Biochemist: The target, from bacterial NADH-quinone oxidoreductase, is: MTFEEIKKILEENLKGKIKELINPFPRRMTLWVDRADAVEACRVLKEKAGFYHLSTITGRDTGDKLEALYHFAQNGMALMLRLQTDRNNPVLPTTIAVYPGAIFYEREVHDLVGINFEGHPDMRPLVLPDDWPQGIYPLRKDWHYNREKGVIE

The starting minibinder is: DDDDDLVDALRAVVRLIARSNLPAEDSPKLFQLAREMRRNIAILRVYQSDDDDDDDDDDDDRELREDHVEEIKKLVEVVELLIRIYRRRRRNQ

Predicted starting complex, target first:
Amino acid sequence: MTFEEIKKILEENLKGKIKELINPFPRRMTLWVDRADAVEACRVLKEKAGFYHLSTITGRDTGDKLEALYHFAQNGMALMLRLQTDRNNPVLPTTIAVYPGAIFYEREVHDLVGINFEGHPDMRPLVLPDDWPQGIYPLRKDWHYNREKGVIE
Amino acid sequence: DDDDDLVDALRAVVRLIARSNLPAEDSPKLFQLAREMRRNIAILRVYQSDDDDDDDDDDDDRELREDHVEEIKKLVEVVELLIRIYRRRRRNQ
């Protein structure tokens, strides 16, 4: 399936909701929607565009915002769904109703970047210890590890 | 070669966990972090193999890639910190 075929499906089913849809290489594309449209975008990707499997979710701190990046590789295309949220009150809707495999990926992003996935049934620490300092998220740009003291500053 | 640096960082993390001699019950989160690093590197390599021509890069794609490389490097630091914490707990018991 080509970019133009996928683009037609996305534009028909997400009309007015696409913030950005780019294809920098023939086998790679990025879809950006508002966080309010995240679950609908996932449903269209799975049910209409043939992206049946969510490969992983990664978190990113842009300095201004936090992002959750959903990665798919299907139909000869690598597609990234880009979602942004506010850095100081970072909330995204859970996508587990569409992609059950997101249940652990969302916990990882919560641990590492601090995004809350509203509606997630079990948002417990997954990759960090239970006594990790609250409010310290290792993949954010605003922390620093002091190797000499062995602490986070 | 930046790709080789990321693979070397992952290998270093795996060696740190293995050489720590921590019981499996004390280090499950360390192995989960190593798996997260592996997935992130694999995703990053899909992007890089499509973007290896310098003339095709734009500033937004370059910043995304640079952020992900920095995030993988921070995960190395997190693993180092956790190993020190777990070793300290064993000595205090």

Where do they meet?

Structural biologist: The binder's second and third helices cover target strands bearing Arg28 and Arg60, a helix bearing Glu108, and loops bearing Trp132 and Tyr145. All structures and outcomes here are model predictions, untested by experiment.

Biochemist: The opening round changes binder Lys29 to Ile, Asp61 to Trp, Leu64 to Tyr and Val78 to Ile. What do the originals touch?

Structural biologist: On the target, Lys29 meets Val127 and Leu128's backbone, Asp61 pairs with Arg28, Leu64 contacts Arg60 and Met80, and Val78 contacts Pro138 and Trp143. Predicted binding is greatly reduced. No reliable pose emerges, and no replacement can be singled out.

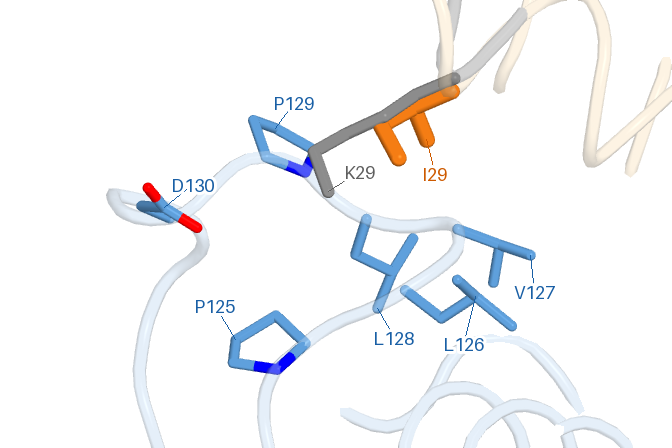
Lys29 to Ile, overlaid on the earlier pose near target Val127 and Leu128, with old side chain gray, new orange and target blue. These views use one predicted model apiece and draw its polar contacts as dashes; a bond that most other predictions lack is treated as absent in the text.

Biochemist: What about Lys29 to His, Leu33 to Phe, Ile43 to Val and Glu63 to Gln?

Structural biologist: Lys29 and Leu33 share target Val127, Ile43 rests on target Thr56 and His71, and Glu63 grazes target Arg60. The variant underperforms in silico, with a placement too uncertain to explain why.

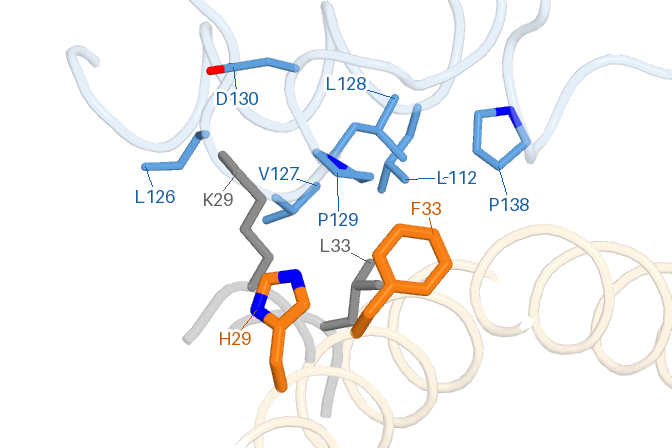
Leu33 to Phe and Lys29 to His near target Val127.

Biochemist: And Tyr47 to Gln, Asp51 to Trp, Arg84 to Trp and Arg89 to Tyr?

Structural biologist: In order, the originals contact target Arg28 and Met80, Phe25, Tyr145, and Asp131. This is expected to be a much weaker binder. Its pose is unresolved, though losing polar partners for Tyr145 and Asp131 may contribute.

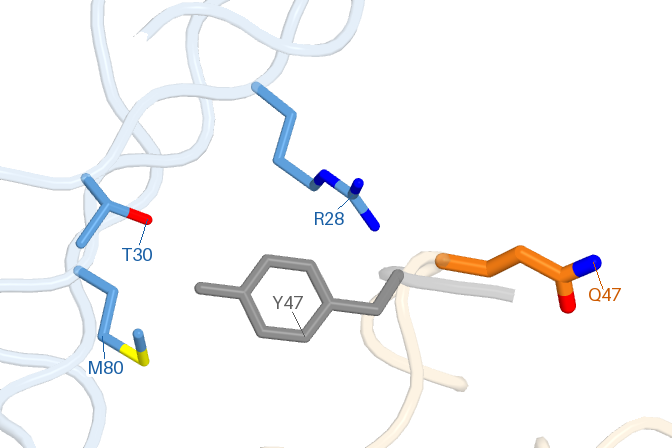
Tyr47 to Gln, overlaid on the earlier pose near target Arg28 and Met80.

Biochemist: Arg39 to Tyr, alone?

Structural biologist: Arg39 hydrogen-bonds to target Thr56 and forms a salt bridge with target Glu108. Predicted binding is sharply reduced, and docking becomes uncertain. A rigid, neutral ring probably cannot substitute for arginine's flexible reach and charge.

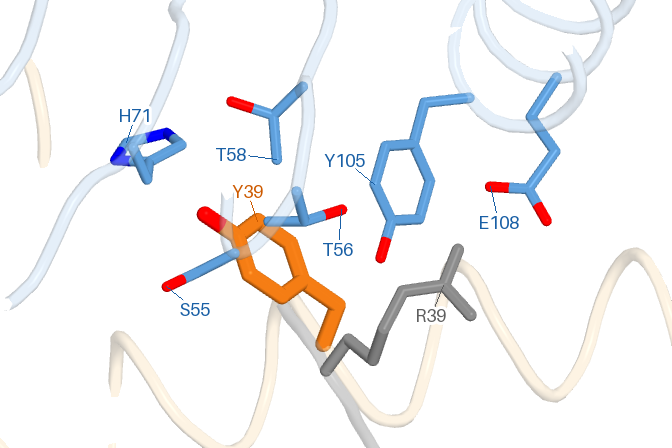
Arg39 to Tyr, overlaid on the earlier pose near target Thr56 and Glu108.

Biochemist: Asp50 to Thr, Leu64 to Phe, Lys74 to Arg and Tyr86 to Glu?

Structural biologist: On the target, Asp50 touches Phe25, Leu64 meets Arg60 and Met80, Lys74 bonds to Arg140's backbone, and Tyr86 brushes Pro129. The combination underperforms badly in silico, without a dependable pose. Both aromatics tried at 64 may crowd the site, but neither appears alone.

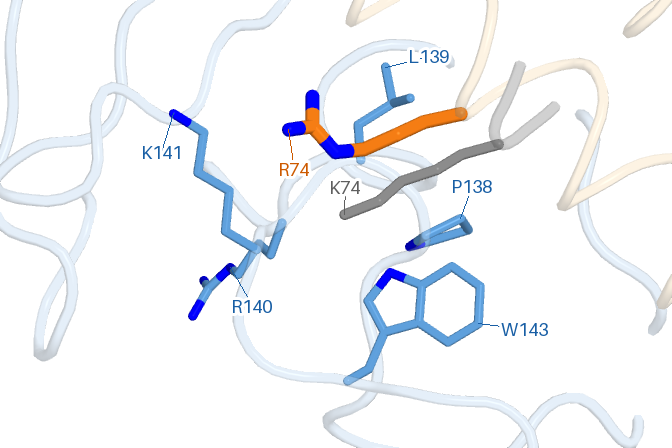
Lys74 to Arg near target Arg140 and Trp143.

Biochemist: Asp51 to Ile, Asp61 to Glu, Glu80 to Asp and Leu81 to Tyr?

Structural biologist: Asp51 touches target Phe25, while Asp61 and Glu80 pair with target Arg28 and Arg147. Leu81 sits among target Trp132, Tyr145 and Ile152. Predicted binding is improved, and all four carry forward into the running best.

Those contacts persist, and Asp80 adds a hydrogen bond to target Tyr145. Elsewhere, binder Lys29 gains a salt bridge to target Asp130, while binder Tyr47 loses its backbone bond to Arg28. Ile51 and Tyr81 plausibly suit their aromatic neighbours, but the credit cannot be divided.

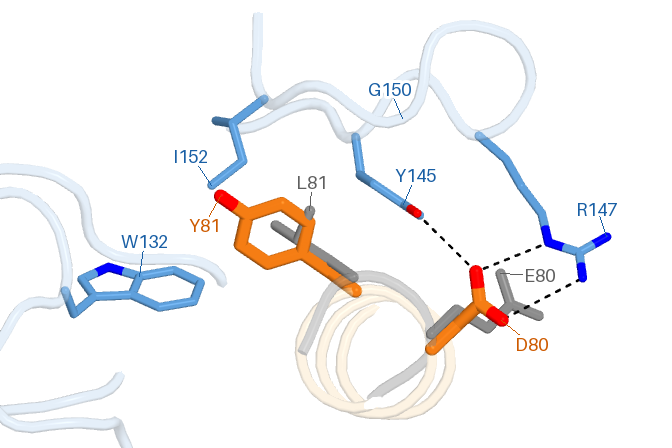
Leu81 to Tyr and Glu80 to Asp near target Trp132, Tyr145 and Arg147.

Biochemist: On that design, Arg39 to Leu?

Structural biologist: Here Arg39 only skims target Ser55, Thr56 and Tyr105. The variant is expected to be a weaker binder than the running best. Leucine just grazes Thr56. As with tyrosine, the missing charge near target Glu108 may matter, though these faint contacts don't establish that.

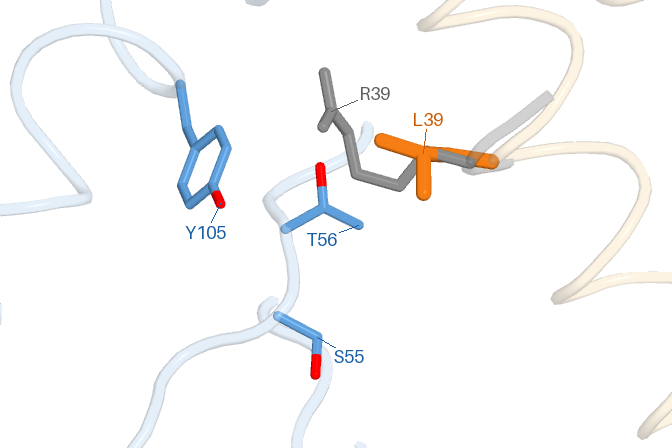
Arg39 to Leu near target Ser55, Thr56 and Tyr105.

Biochemist: Tyr47 to Leu?

Structural biologist: Tyr47 lies against target Arg28, His71 and Met80, hydrogen-bonding to the histidine. Predicted binding is essentially unchanged. Leucine retains only Arg28, suggesting the ring's other contacts add little. The running best keeps tyrosine.

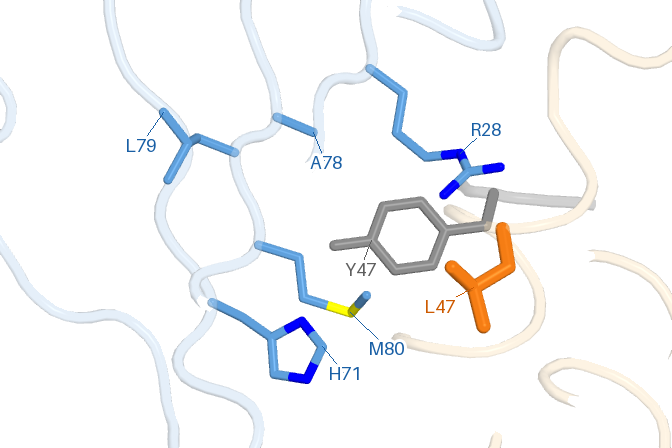
Tyr47 to Leu near target Arg28, His71 and Met80.

Biochemist: Arg39 to Leu with Ile51 to Leu, Asp52 to Trp and Leu75 to Met?

Structural biologist: Besides Arg39's light contacts, Ile51 touches target Phe25, Asp52 has no stable partner, and Leu75 nestles against target Leu112 and Leu139. This set underperforms in silico. Neither Leu51 nor Trp52 holds a contact, and Met75 hardly reaches Leu139. Packing is thinner, but Leu39 alone could explain the decline.

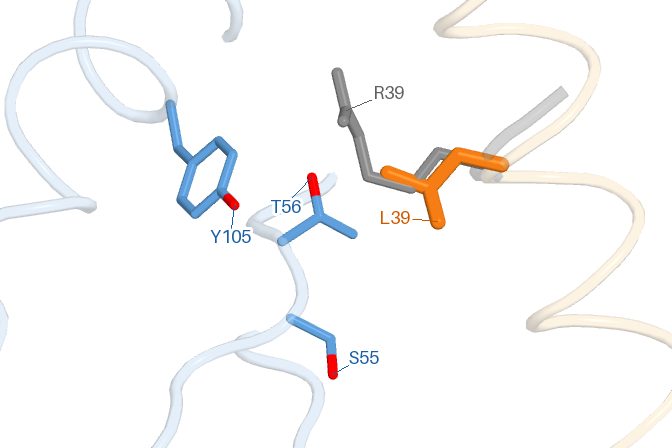
Arg39 to Leu beside target Thr56 and Tyr105.

Biochemist: Asp67 to Glu?

Structural biologist: Asp67 forms salt bridges with target Arg60 and Lys141. Predicted binding is greatly reduced, with no trustworthy pose. The charge is preserved, so the extra methylene probably misplaces the carboxylate.

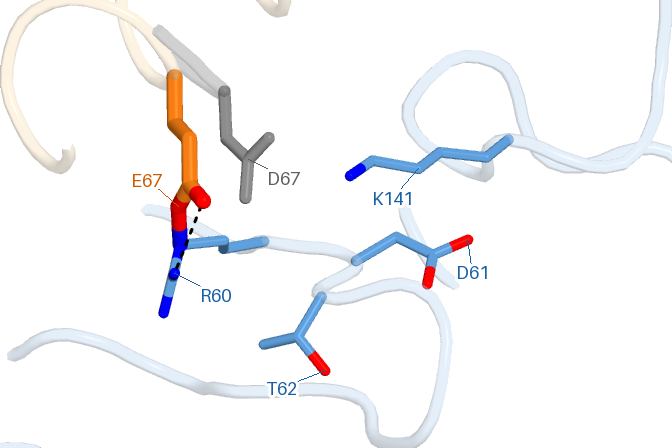
Asp67 to Glu near target Arg60 and Lys141.

Biochemist: Asp80 back to Glu?

Structural biologist: Asp80 hydrogen-bonds to target Tyr145 and pairs with target Arg147. The variant performs about equally in silico. Glutamate keeps only the salt bridge, so either acid seems adequate, and the earlier gain probably comes from the other replacements. Asp80 stays.

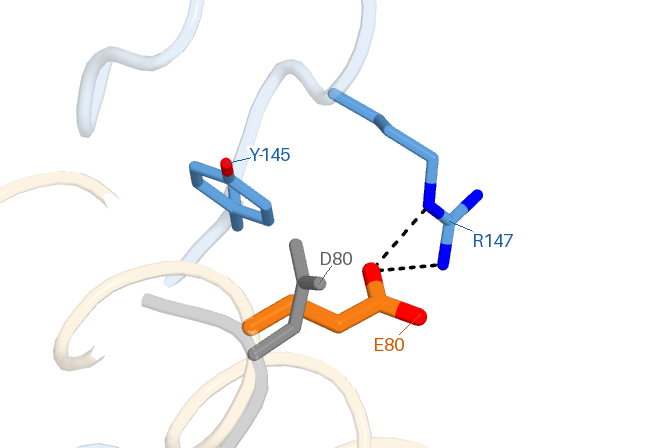
Asp80 to Glu near target Tyr145 and Arg147.

Biochemist: Ile43 to Val, Leu75 to Asp, Glu77 to Thr and Tyr81 to Trp?

Structural biologist: On the target, Ile43 covers Thr56 and His71, Leu75 meets Leu112 and Leu139, Glu77 touches Trp143 and Tyr145, and Tyr81 contacts Trp132, Tyr145 and Ile152. A far weaker binder is expected, and its placement is unclear. Putting aspartate against two leucines is one plausible cause.

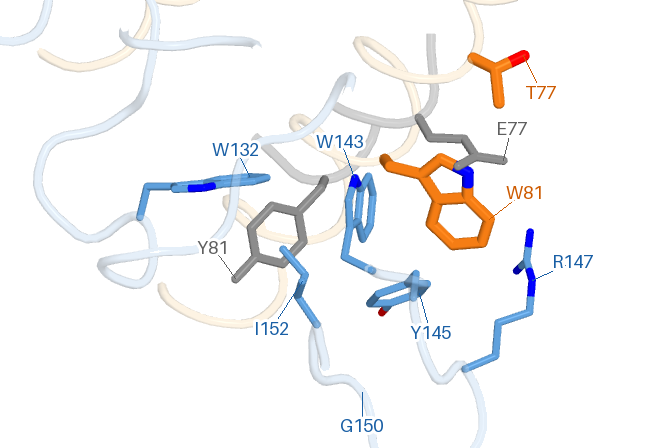
Tyr81 to Trp and Glu77 to Thr near target Trp132, Trp143 and Tyr145.

Biochemist: Arg89 to Trp?

Structural biologist: Arg89 makes a salt bridge to target Asp131. The variant underperforms heavily in silico and finds no convincing pose. Tryptophan, like the earlier tyrosine, lacks the positive charge that probably secures this end.

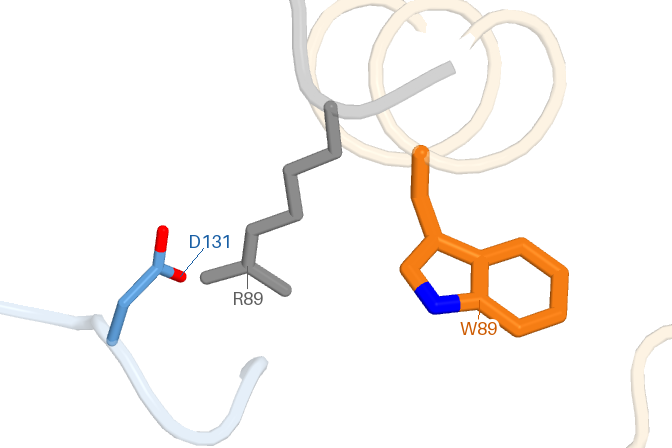
Arg89 to Trp near target Asp131.

Biochemist: Asp67 to Asn?

Structural biologist: The aspartate bridges target Arg60 and Lys141. Predicted binding is steeply reduced. Asparagine still leans on Arg60 but loses both salt bridges, and a new pairing of binder Glu63 with Arg60 apparently cannot compensate. Taken with the glutamate result, this suggests both charge and length matter.

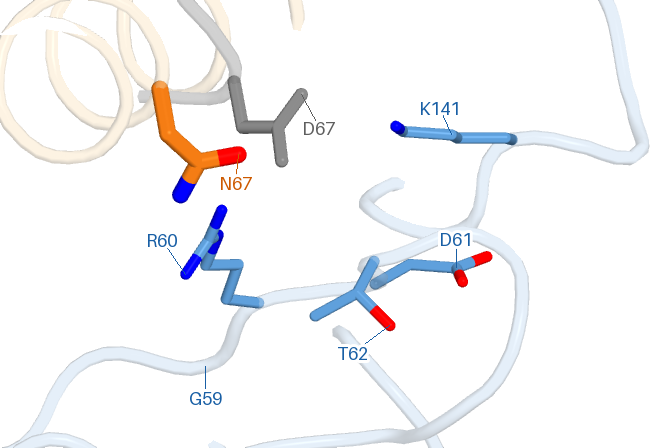
Asp67 to Asn near target Arg60 and Lys141.

Biochemist: Glu36 to Lys, Ile43 to Tyr, Lys74 to Tyr and Arg84 to Tyr?

Structural biologist: Glu36 sits near the like-charged target Glu108. The others contact target Thr56 and His71; Leu139, Arg140 and Trp143; and Tyr145 and Arg147, respectively. This is expected to be a much weaker binder. No pose is reliable, so any benefit of reversing the charge could be masked by the bulky rings.

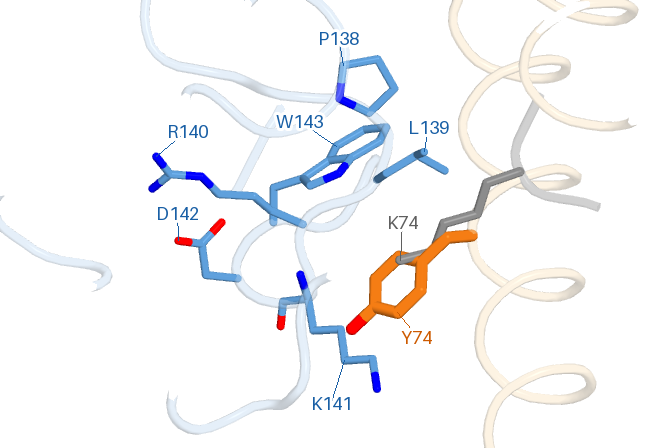
Lys74 to Tyr near target Leu139, Arg140 and Trp143.

Biochemist: Glu36 to Val?

Structural biologist: Glu36 places its negative charge beside target Glu108. The variant outperforms the running best in silico and replaces it. Valine packs against Glu108, and binder His68 gains contact with target Arg60. Relief of charge repulsion is the likely reason.

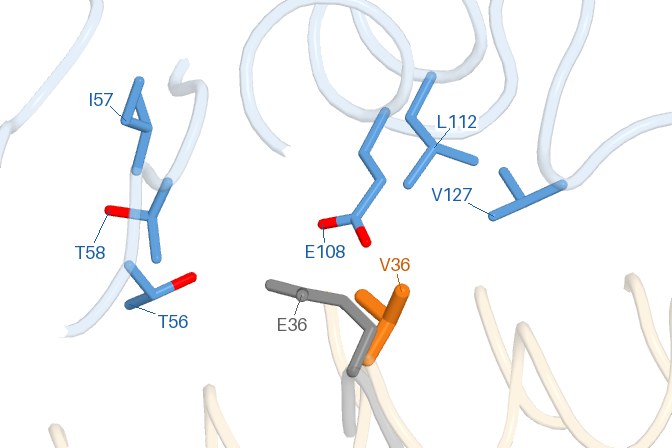
Glu36 to Val near target Glu108, Leu112 and Val127.

Biochemist: Which design is best overall?

Structural biologist: That one, combining Val36, Ile51, Glu61, Asp80 and Tyr81. It has a confidently modelled interface and is expected to be a much stronger binder than the start: DDDDDLVDALRAVVRLIARSNLPAEDSPKLFQLARVMRRNIAILRVYQSDIDDDDDDDDDERELREDHVEEIKKLVEVVDYLIRIYRRRRRNQ

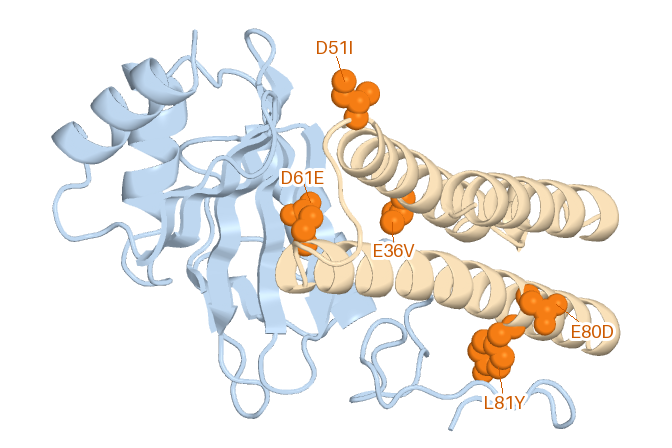
The final complex, target pale blue and binder pale orange, with side chains differing from the start as orange spheres.

Biochemist: What does this target want?

Structural biologist: The predictions favor matched charges: aspartate specifically at binder 67 for target Arg60 and Lys141, arginine at 39 for target Glu108, and arginine at 89 for target Asp131. Either acid serves at 80, and an acid at 61 pairs with target Arg28. Position 36 favors a small neutral side chain, while 47 accepts tyrosine or leucine.

Binder Ile43, Leu64, Leu75, Val78 and Tyr81 supply hydrophobic packing, and Lys29 and Lys74 bond to target backbone, though these are only varied in groups. The predictions argue against an acid at 36, against lengthening or neutralizing Asp67, and against hydrophobic replacements for Arg39 or Arg89.